# Side-chain replacements in a minibinder for a DUF4145 protein

The target is a DUF4145 domain-containing protein from Oceanospirillales, or possibly one domain of it. Its binding site is helical, with a nonpolar patch flanked by acidic and basic side chains.

Target sequence: MSTLNVVKREGDHLTYSWLTLFAEEKLITQTWVETLDDQPQEAVFLEAFVSRFGRMQDTLADKLLPRWLQALAEKPGSQIETLNRAERLGVVNSVEGWLIARKLRNQLVHEYMENAREFAEAINIARDSSLMLLSTYNQLHHYAENKMLLTELPGLLNLPN

Starting binder, 63 residues: EKLKFFRQFEYDEKDFFESIVEYLEKKGYKFETMDEYEEDEPEFALFFIIVSKKAFKELKNLR

Folding the sequences together gives this model.
């Protein structure tokens, strides 16, 4: 399965978790976090979301974007160089937004958080950062189709609202 | 008895997940499992364990 296909499937899974966890415009509050272990279904939804957020971000940043640039005969570079080039080519909208998402992913993985307020804030930011990840895939798909003239691409992701 | 969320496991943790389930069965603890698994995409599998309060306290350090 190509890296583009893998990211499409990661995006499908992330979209499902996003819609499930944030259903009915749920607000993630400090109190919600503090009682989470006693709400096992909500805890399951959150853990799936965090896992899928991290996985899609990792594959996009560490594999898809670098391999895409390599296919354009670009030399390998640092993570920052990759994001800057992707931004210049219109596939990444904001390098700063991506770097925030990278730091956030580390927060969510390392800490179920001793500080419930900070964890709740991180989850709410991850809600928006997920939309950025899904959009990045769609923009790369557009580039591959229209600029690289590739065919037999996987479908686009449906961004949740 | 109300159950508590214990832990999520990814596909590369499947043996550990099964070991905990076997332990919970052996001890007679009340628990439930859930999974999100597709045979053609095993690397995307997620597994979940939800346990009694007693089991949660006993196994807390394995979370």
């Amino acid at each position: 399965m190509s890296t583009l296909n893998v990211v499409k499937r990661e995006g499908d899974h992330l979209t499902y978790s996003w819609l499930t966890l944030f259903a009915e415009e749920k607000l993630i509050t400090q109190t919600w976090v503090e009682t989470l272990d006693d709400q096992p279904q909500e805890a399951v939804f959150l853990e799936a979301f965090v896992s899928r957020f991290g996985r899609m971000q990792d594959t996009l940043a560490d594999k898809l974007l670098p391999r895409w640039l390599q296919a354009l005969a670009e030399k390998p570079g640092s993570q920052i160089e990759t994001l800057n080039r992707a931004e210049r080519l219109g596939v990444v909208n904001s390098v700063e937004g991506w770097l925030i998402a990278r730091k956030l992913r580390n927060q969510l993985v390392h800490e179920y958080m001793e500080n419930a307020r900070e964890f709740a804030e991180a989850i709410n930011i991850a809600r928006d950062s997920s939309l950025m990840l899904l959009s990045t895939y769609n923009q790369l798909h557009h580039y591959a189709e229209n600029k690289m003239l590739l065919t037999e691409l996987p479908g686009l992701l449906n961004l949740p609202n | 008895e109300k159950l508590k969320f214990f832990r999520q496991f990814e596909y590369d943790e499947k043996d550990f997940f099964e070991s905990i389930v076997e332990y919970l069965e052996k001890k007679g603890y009340k628990f439930e499992t859930m999974d999100e698994y597709e045979e053609d995409e095993p690397e995307f599998a997620l597994f979940f364990i939800i346990v009694s309060k007693k089991a949660f306290k006993e196994l807390k350090n394995l979370r």

All structures and outcomes here come from a computer model's predictions, and none is measured. Each round makes replacements in the binder's running best, initially the starting design, and is compared with it.

## Round 1: E36→W

What does E36→W do in the binder's second strand? The design becomes less likely to bind, by the model. Binder E36 forms a salt bridge with target R52, which tryptophan cannot keep. That loss may matter in this design, but the variant has no reliable pose to inspect.

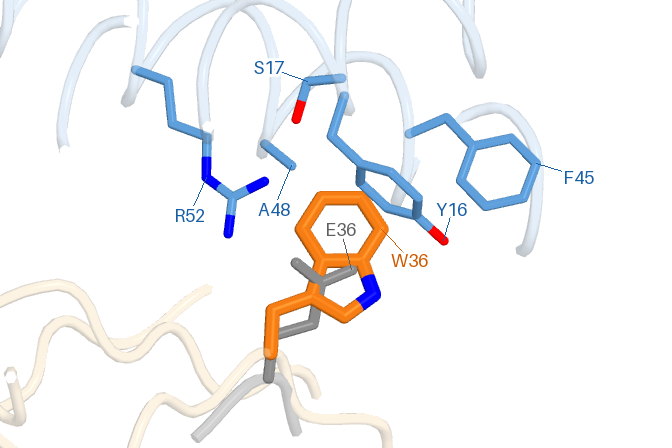
E36→W near target F45, A48 and R52, with the old side chain gray, the new one orange and target residues blue. Dashes in these pictures mark polar contacts in a single prediction; the discussion ignores those that don't recur across predictions.

## Round 2: K4→R and E36→I

How do K4→R and E36→I fare together? Predicted binding is far less likely. Arginine keeps the charge that pairs binder K4 with target D38, while isoleucine removes the charge facing target R52. The model cannot place this variant confidently, and neither replacement can be singled out.

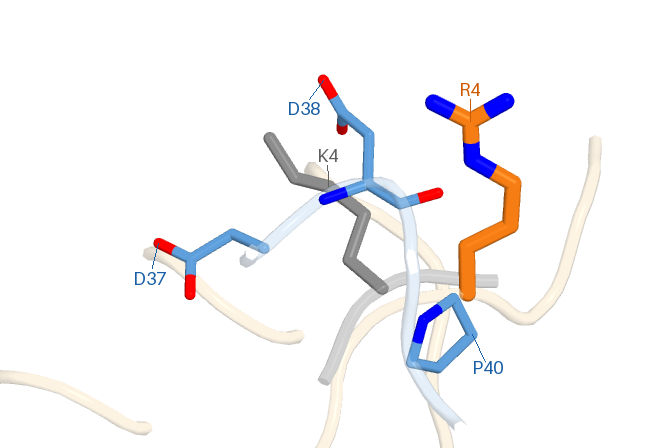
K4→R near target D37, D38 and P40, with the variant laid onto the earlier pose.

## Round 3: L3→M

Does L3→M, in the binder's opening loop, matter? The model finds binding about as likely as before. Leucine only grazes target P40, and methionine only grazes P40 and D37, suggesting a peripheral position. Binder K4 gains contact with target D37, but the starting design remains the running best.

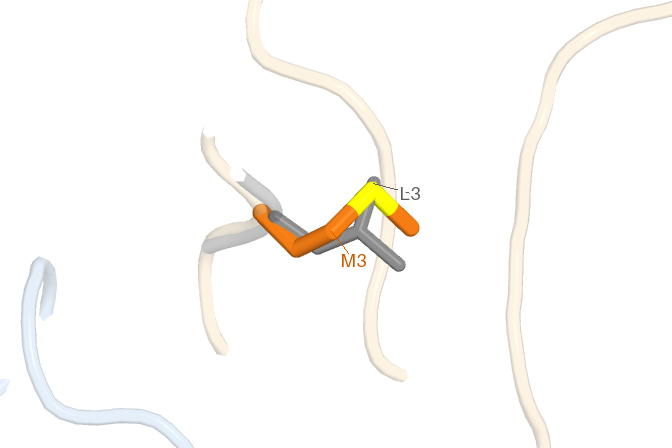
L3→M, with no target residue close enough to draw.

## Round 4: K2→M and F48→K

What follows from K2→M with F48→K? The variant is much less likely to bind, by the model, and its placement is uncertain. Binder K2 merely brushes target D38 and Q39, whereas binder F48, in the third strand, rests against target V44. A charge beside that valine is a plausible cause, though not tested alone.

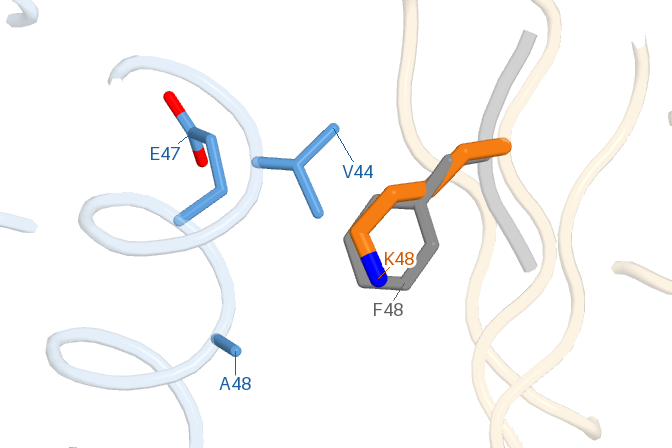
F48→K near target V44, E47 and A48, with the variant laid onto the earlier pose.

## Round 5: K4→P and F48→Y

How does the binder respond to K4→P and F48→Y? Its modelled chance of binding drops sharply, with no dependable pose. Proline removes the salt bridge to target D38 and tends to disrupt strands. Tyrosine adds a polar hydroxyl to the ring that meets target V44. Either could be responsible.

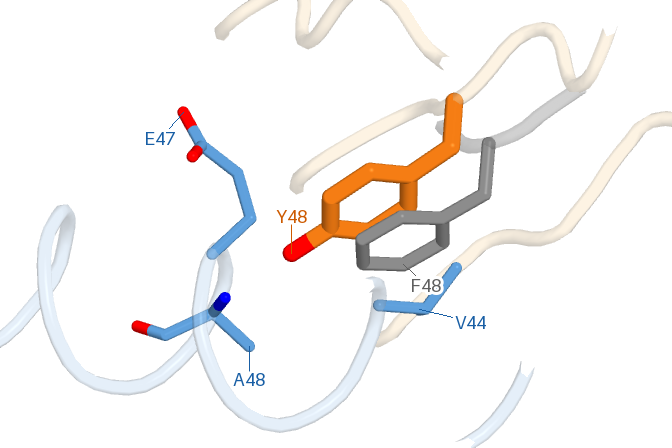
F48→Y near target V44, E47 and A48.

## Round 6: E36→W and I50→Y

What happens when E36→W accompanies I50→Y? Binding becomes far less likely in the prediction, and the pose is unresolved. Besides giving up the salt bridge to target R52, the variant enlarges binder I50, which lies against target P40. The drop exceeds that for E36→W alone, hinting that tyrosine fits poorly.

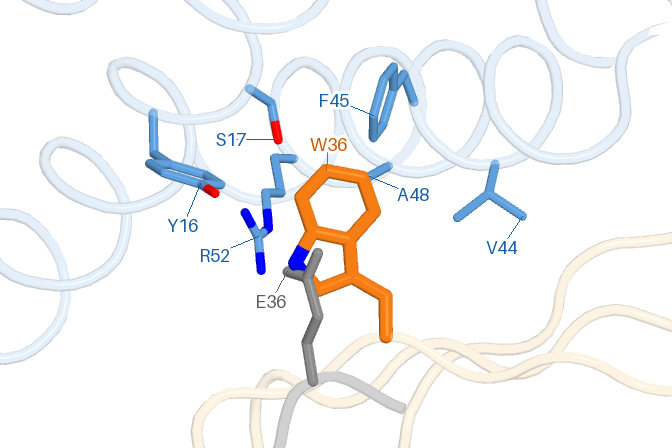
E36→W near target V44, F45, A48 and R52.

## Round 7: E10→L and F44→E

What is the effect of E10→L with F44→E? The model rates binding much less likely and settles on no pose. Leucine cannot keep binder E10's hydrogen bond to target S51. Binder F44, in a loop, nestles among target R9, E10, H13 and R55, where glutamate may complement the arginines but cannot supply a broad, flat ring.

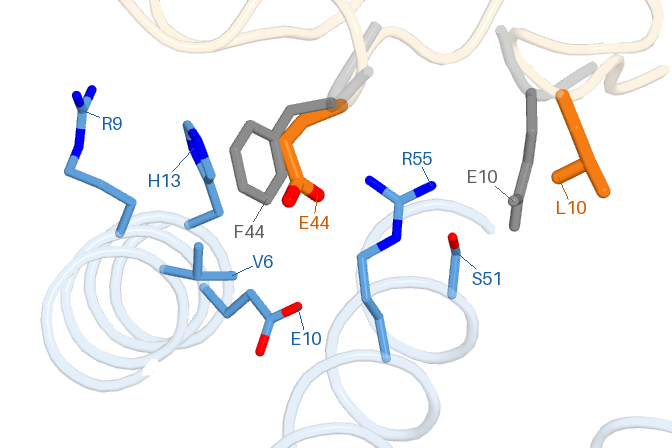
F44→E and E10→L near target R9, H13, S51 and R55, with the variant laid onto the earlier pose.

## Round 8: L3→Y and E38→S

Where do L3→Y and E38→S leave the design? It is less likely to bind, by the model, with no trustworthy pose. Binder L3 hardly reaches target P40, but binder E38 forms a salt bridge with target R9. Losing that charge is the likelier explanation, though the bulkier tyrosine may contribute.

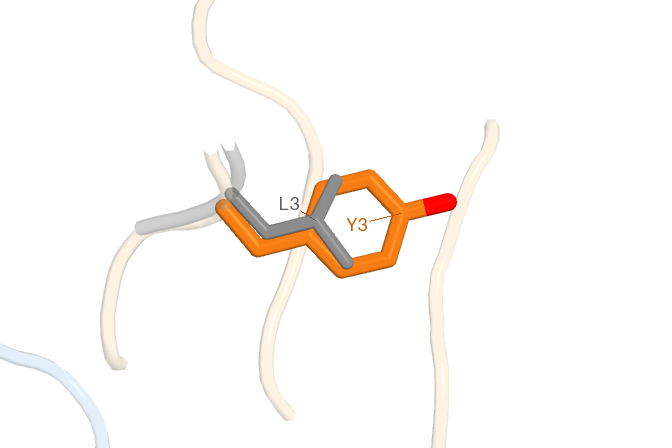
L3→Y, with no target residue close enough to draw.

## Round 9: Q8→L and E41→Y

What comes of Q8→L with E41→Y? The model makes this variant far more likely to bind, and it becomes the running best.

In the first strand, binder L8 still lies against target E47 but lacks glutamine's hydrogen bonding to the backbone of E47 and A48. In the loop, binder Y41 gives up a salt bridge to target R9 while staying against it and reaching target M1. Nonpolar contact may suit these spots better, though the credit belongs to the pair.

Nearby, binder K2 settles against target D38, and binder K4 switches its salt bridge from target D38 to D37. Binder F5 loses its backbone hydrogen bond to target D37 and its contact with P40.

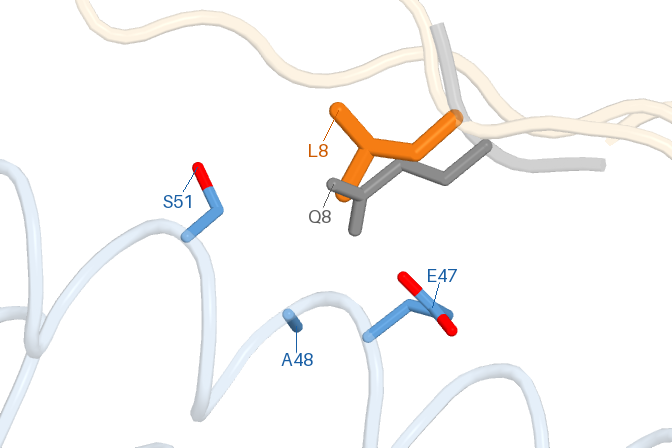
Q8→L near target E47, A48 and S51.

## Round 10: L8→F and F44→Q

How do L8→F and F44→Q compare? Predicted binding is much less likely, and no convincing pose emerges. Phenylalanine adds bulk beside target E47, while glutamine removes the ring among target R9, E10, H13 and R55. Their effects cannot be separated.

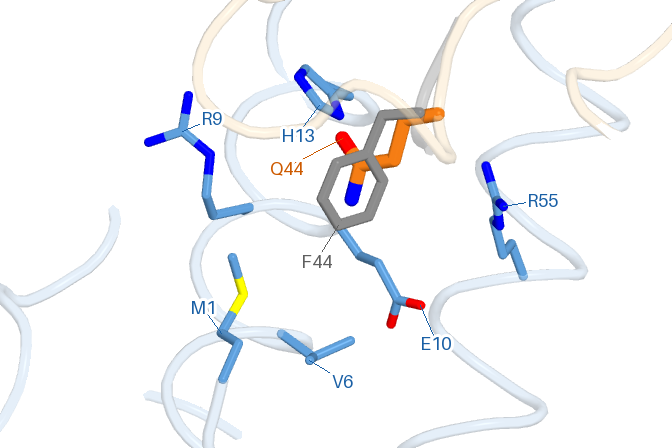
F44→Q near target R9, E10, H13 and R55, with the variant laid onto the earlier pose.

## Round 11: F44→N and L46→Q

What about F44→N with L46→Q? By the model, the chance of binding falls steeply, and the pose is uncertain. Polar amides replace both the loop's aromatic ring and the binder leucine that meets target A48 and R52. Every variant lacking binder F44 fares badly, suggesting the ring matters, although each carries another replacement.

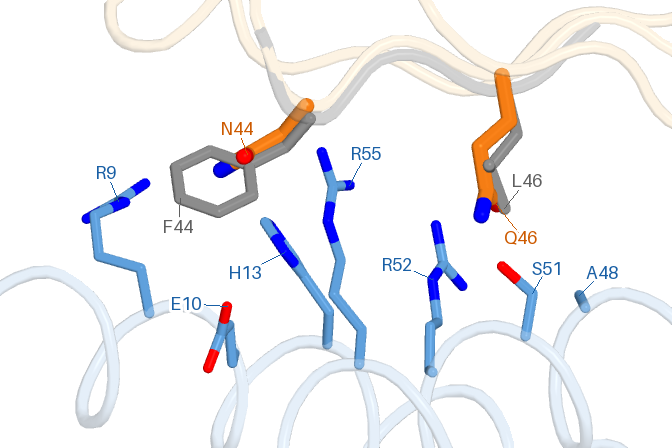
F44→N and L46→Q near target R9, H13, A48 and R52, with the variant laid onto the earlier pose.

## Round 12: E38→D

What does shortening a loop side chain with E38→D do? The design is more likely to bind, by the model, and is the new running best. Like the glutamate, binder D38 forms a salt bridge with target R9 and a hydrogen bond with H13, but it also sits snugly against H13.

The shorter acid may seat the loop better, since binder Y41 now reaches target V6. Binder F5 also regains target P40, while binder K4 loses its hold on target D37 and binder E43 its backbone hydrogen bond to target R55.

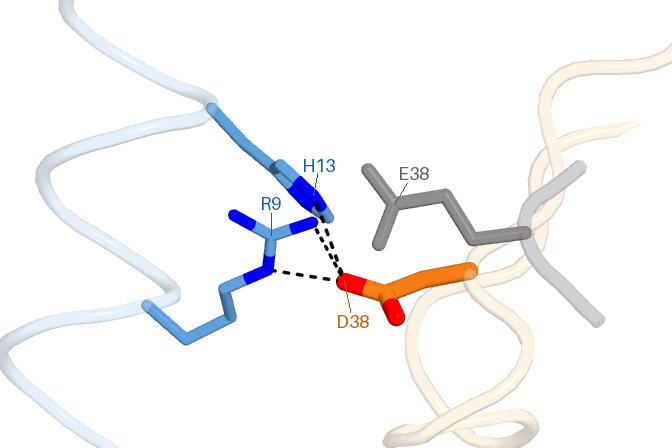
E38→D near target R9 and H13.

## Round 13: D35→E and D38→F

How does the binder fare with D35→E and D38→F? Modelled binding becomes far less likely. Binder position 35 has no steady target contact with either acid. Binder F38 still touches target H13 but loses that hydrogen bond and the R9 salt bridge, probably the main cost. Binder Y41 also leaves target V6, while binder K4 regains contact with target D37.

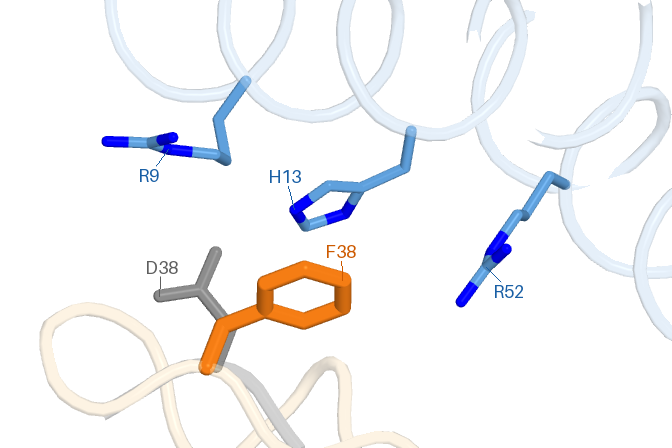
D38→F near target R9, H13 and R52.

## Round 14: K4→R and E36→W

What do K4→R and E36→W do together? The model finds binding more likely, and this becomes the running best. Where lysine only skims the target, binder R4 lies against target D37 and forms a salt bridge with D38. Binder W36 trades a salt bridge for broad contact with target V44, F45, A48 and R52. Binder E43 recovers its backbone hydrogen bond to target R55, while binder F48 leaves target A48.

Both replacements appear in earlier variants that fare worse. The intervening changes, or the pairing itself, may let them fit here.

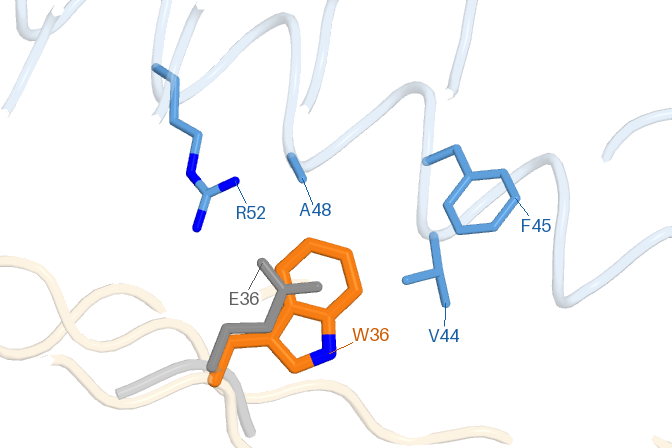
E36→W near target V44, F45, A48 and R52.

## Round 15: F5→Y

What does adding a hydroxyl with F5→Y change? The design is far less likely to bind, by the model. Binder F5, in the first strand, lies among target P40, A43, V44 and E47, with a backbone hydrogen bond to D37. The variant adopts a different pose, with Y5 only grazing target V109 and H110. The original, largely nonpolar niche may not accommodate a hydroxyl.

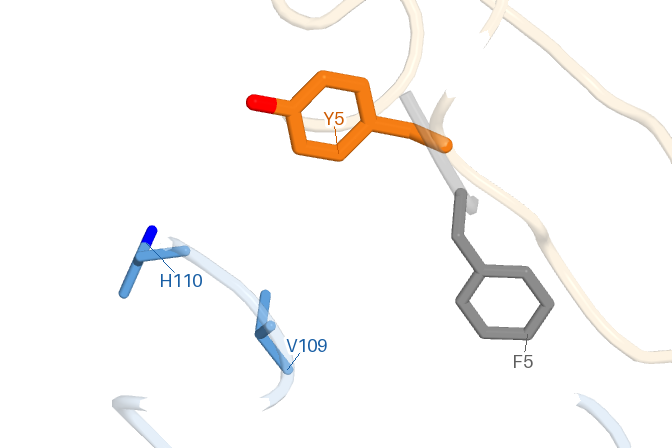
F5→Y near target V109 and H110, with the old binder laid onto the new pose.

## Round 16: W36→V and Y41→E

What results from W36→V with Y41→E? The predicted likelihood of binding falls a long way. Binder V36 scarcely reaches target R52, abandoning the patch tryptophan covers. Binder E41 forms a salt bridge with target R9 and a hydrogen bond with H13, but leaves V6.

Also lost are binder R4's salt bridge to target D38, binder F5's contact with target P40, and binder D38's hydrogen bond to target H13. The new polar contacts apparently cannot compensate.

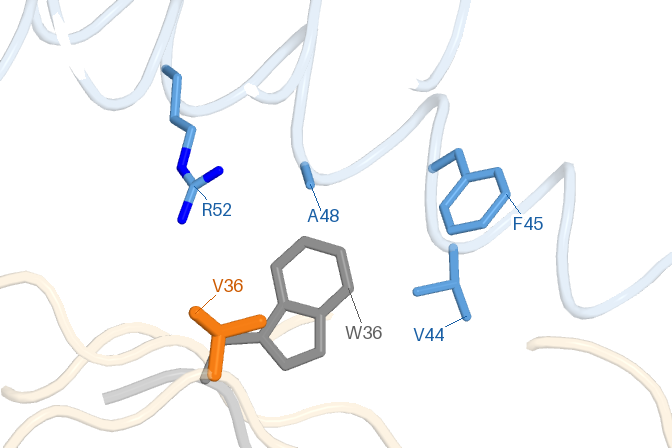
W36→V near target V44, F45, A48 and R52.

## The best design

The round 14 design is the overall best, carrying K4→R, Q8→L, E36→W, E38→D and E41→Y. By the model, it is far more likely to bind than the starting design, and its interface is predicted with confidence.

Final binder: EKLRFFRLFEYDEKDFFESIVEYLEKKGYKFETMDWYDEDYPEFALFFIIVSKKAFKELKNLR

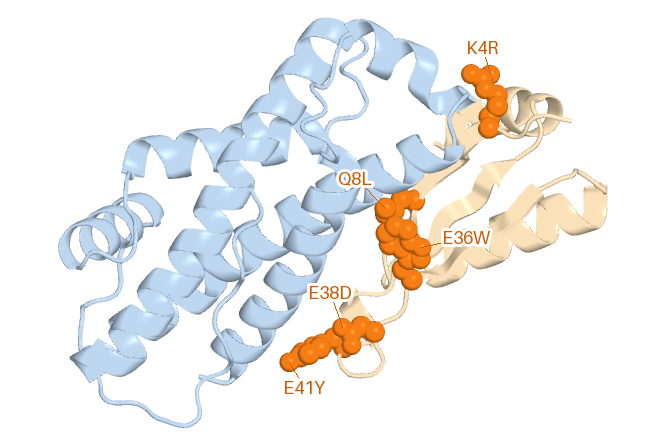
The final complex, with the target pale blue, the binder pale orange and side chains that differ from the start as orange spheres.

## What this target wants from a binder

The predictions favor nonpolar strand residues over target P40, A43, V44, F45 and A48. Binder F5 has the most direct support, joined by M34, L46, F48 and I50, with L8 beside target E47. Tryptophan at binder position 36 is favored only alongside R4 and the other retained replacements.

Around target V6, R9 and H13, the predictions favor aromatic rings at binder positions 41 and 44 and a short acid at 38. Binder R4 and R63 complement target D38 and D37, while binder E10 meets target S51 and R55.

They argue against tyrosine at binder position 5 and, less certainly because those replacements come in pairs, against polar side chains at 44, 46 or 48, tyrosine at 50, and losing the acid at 38.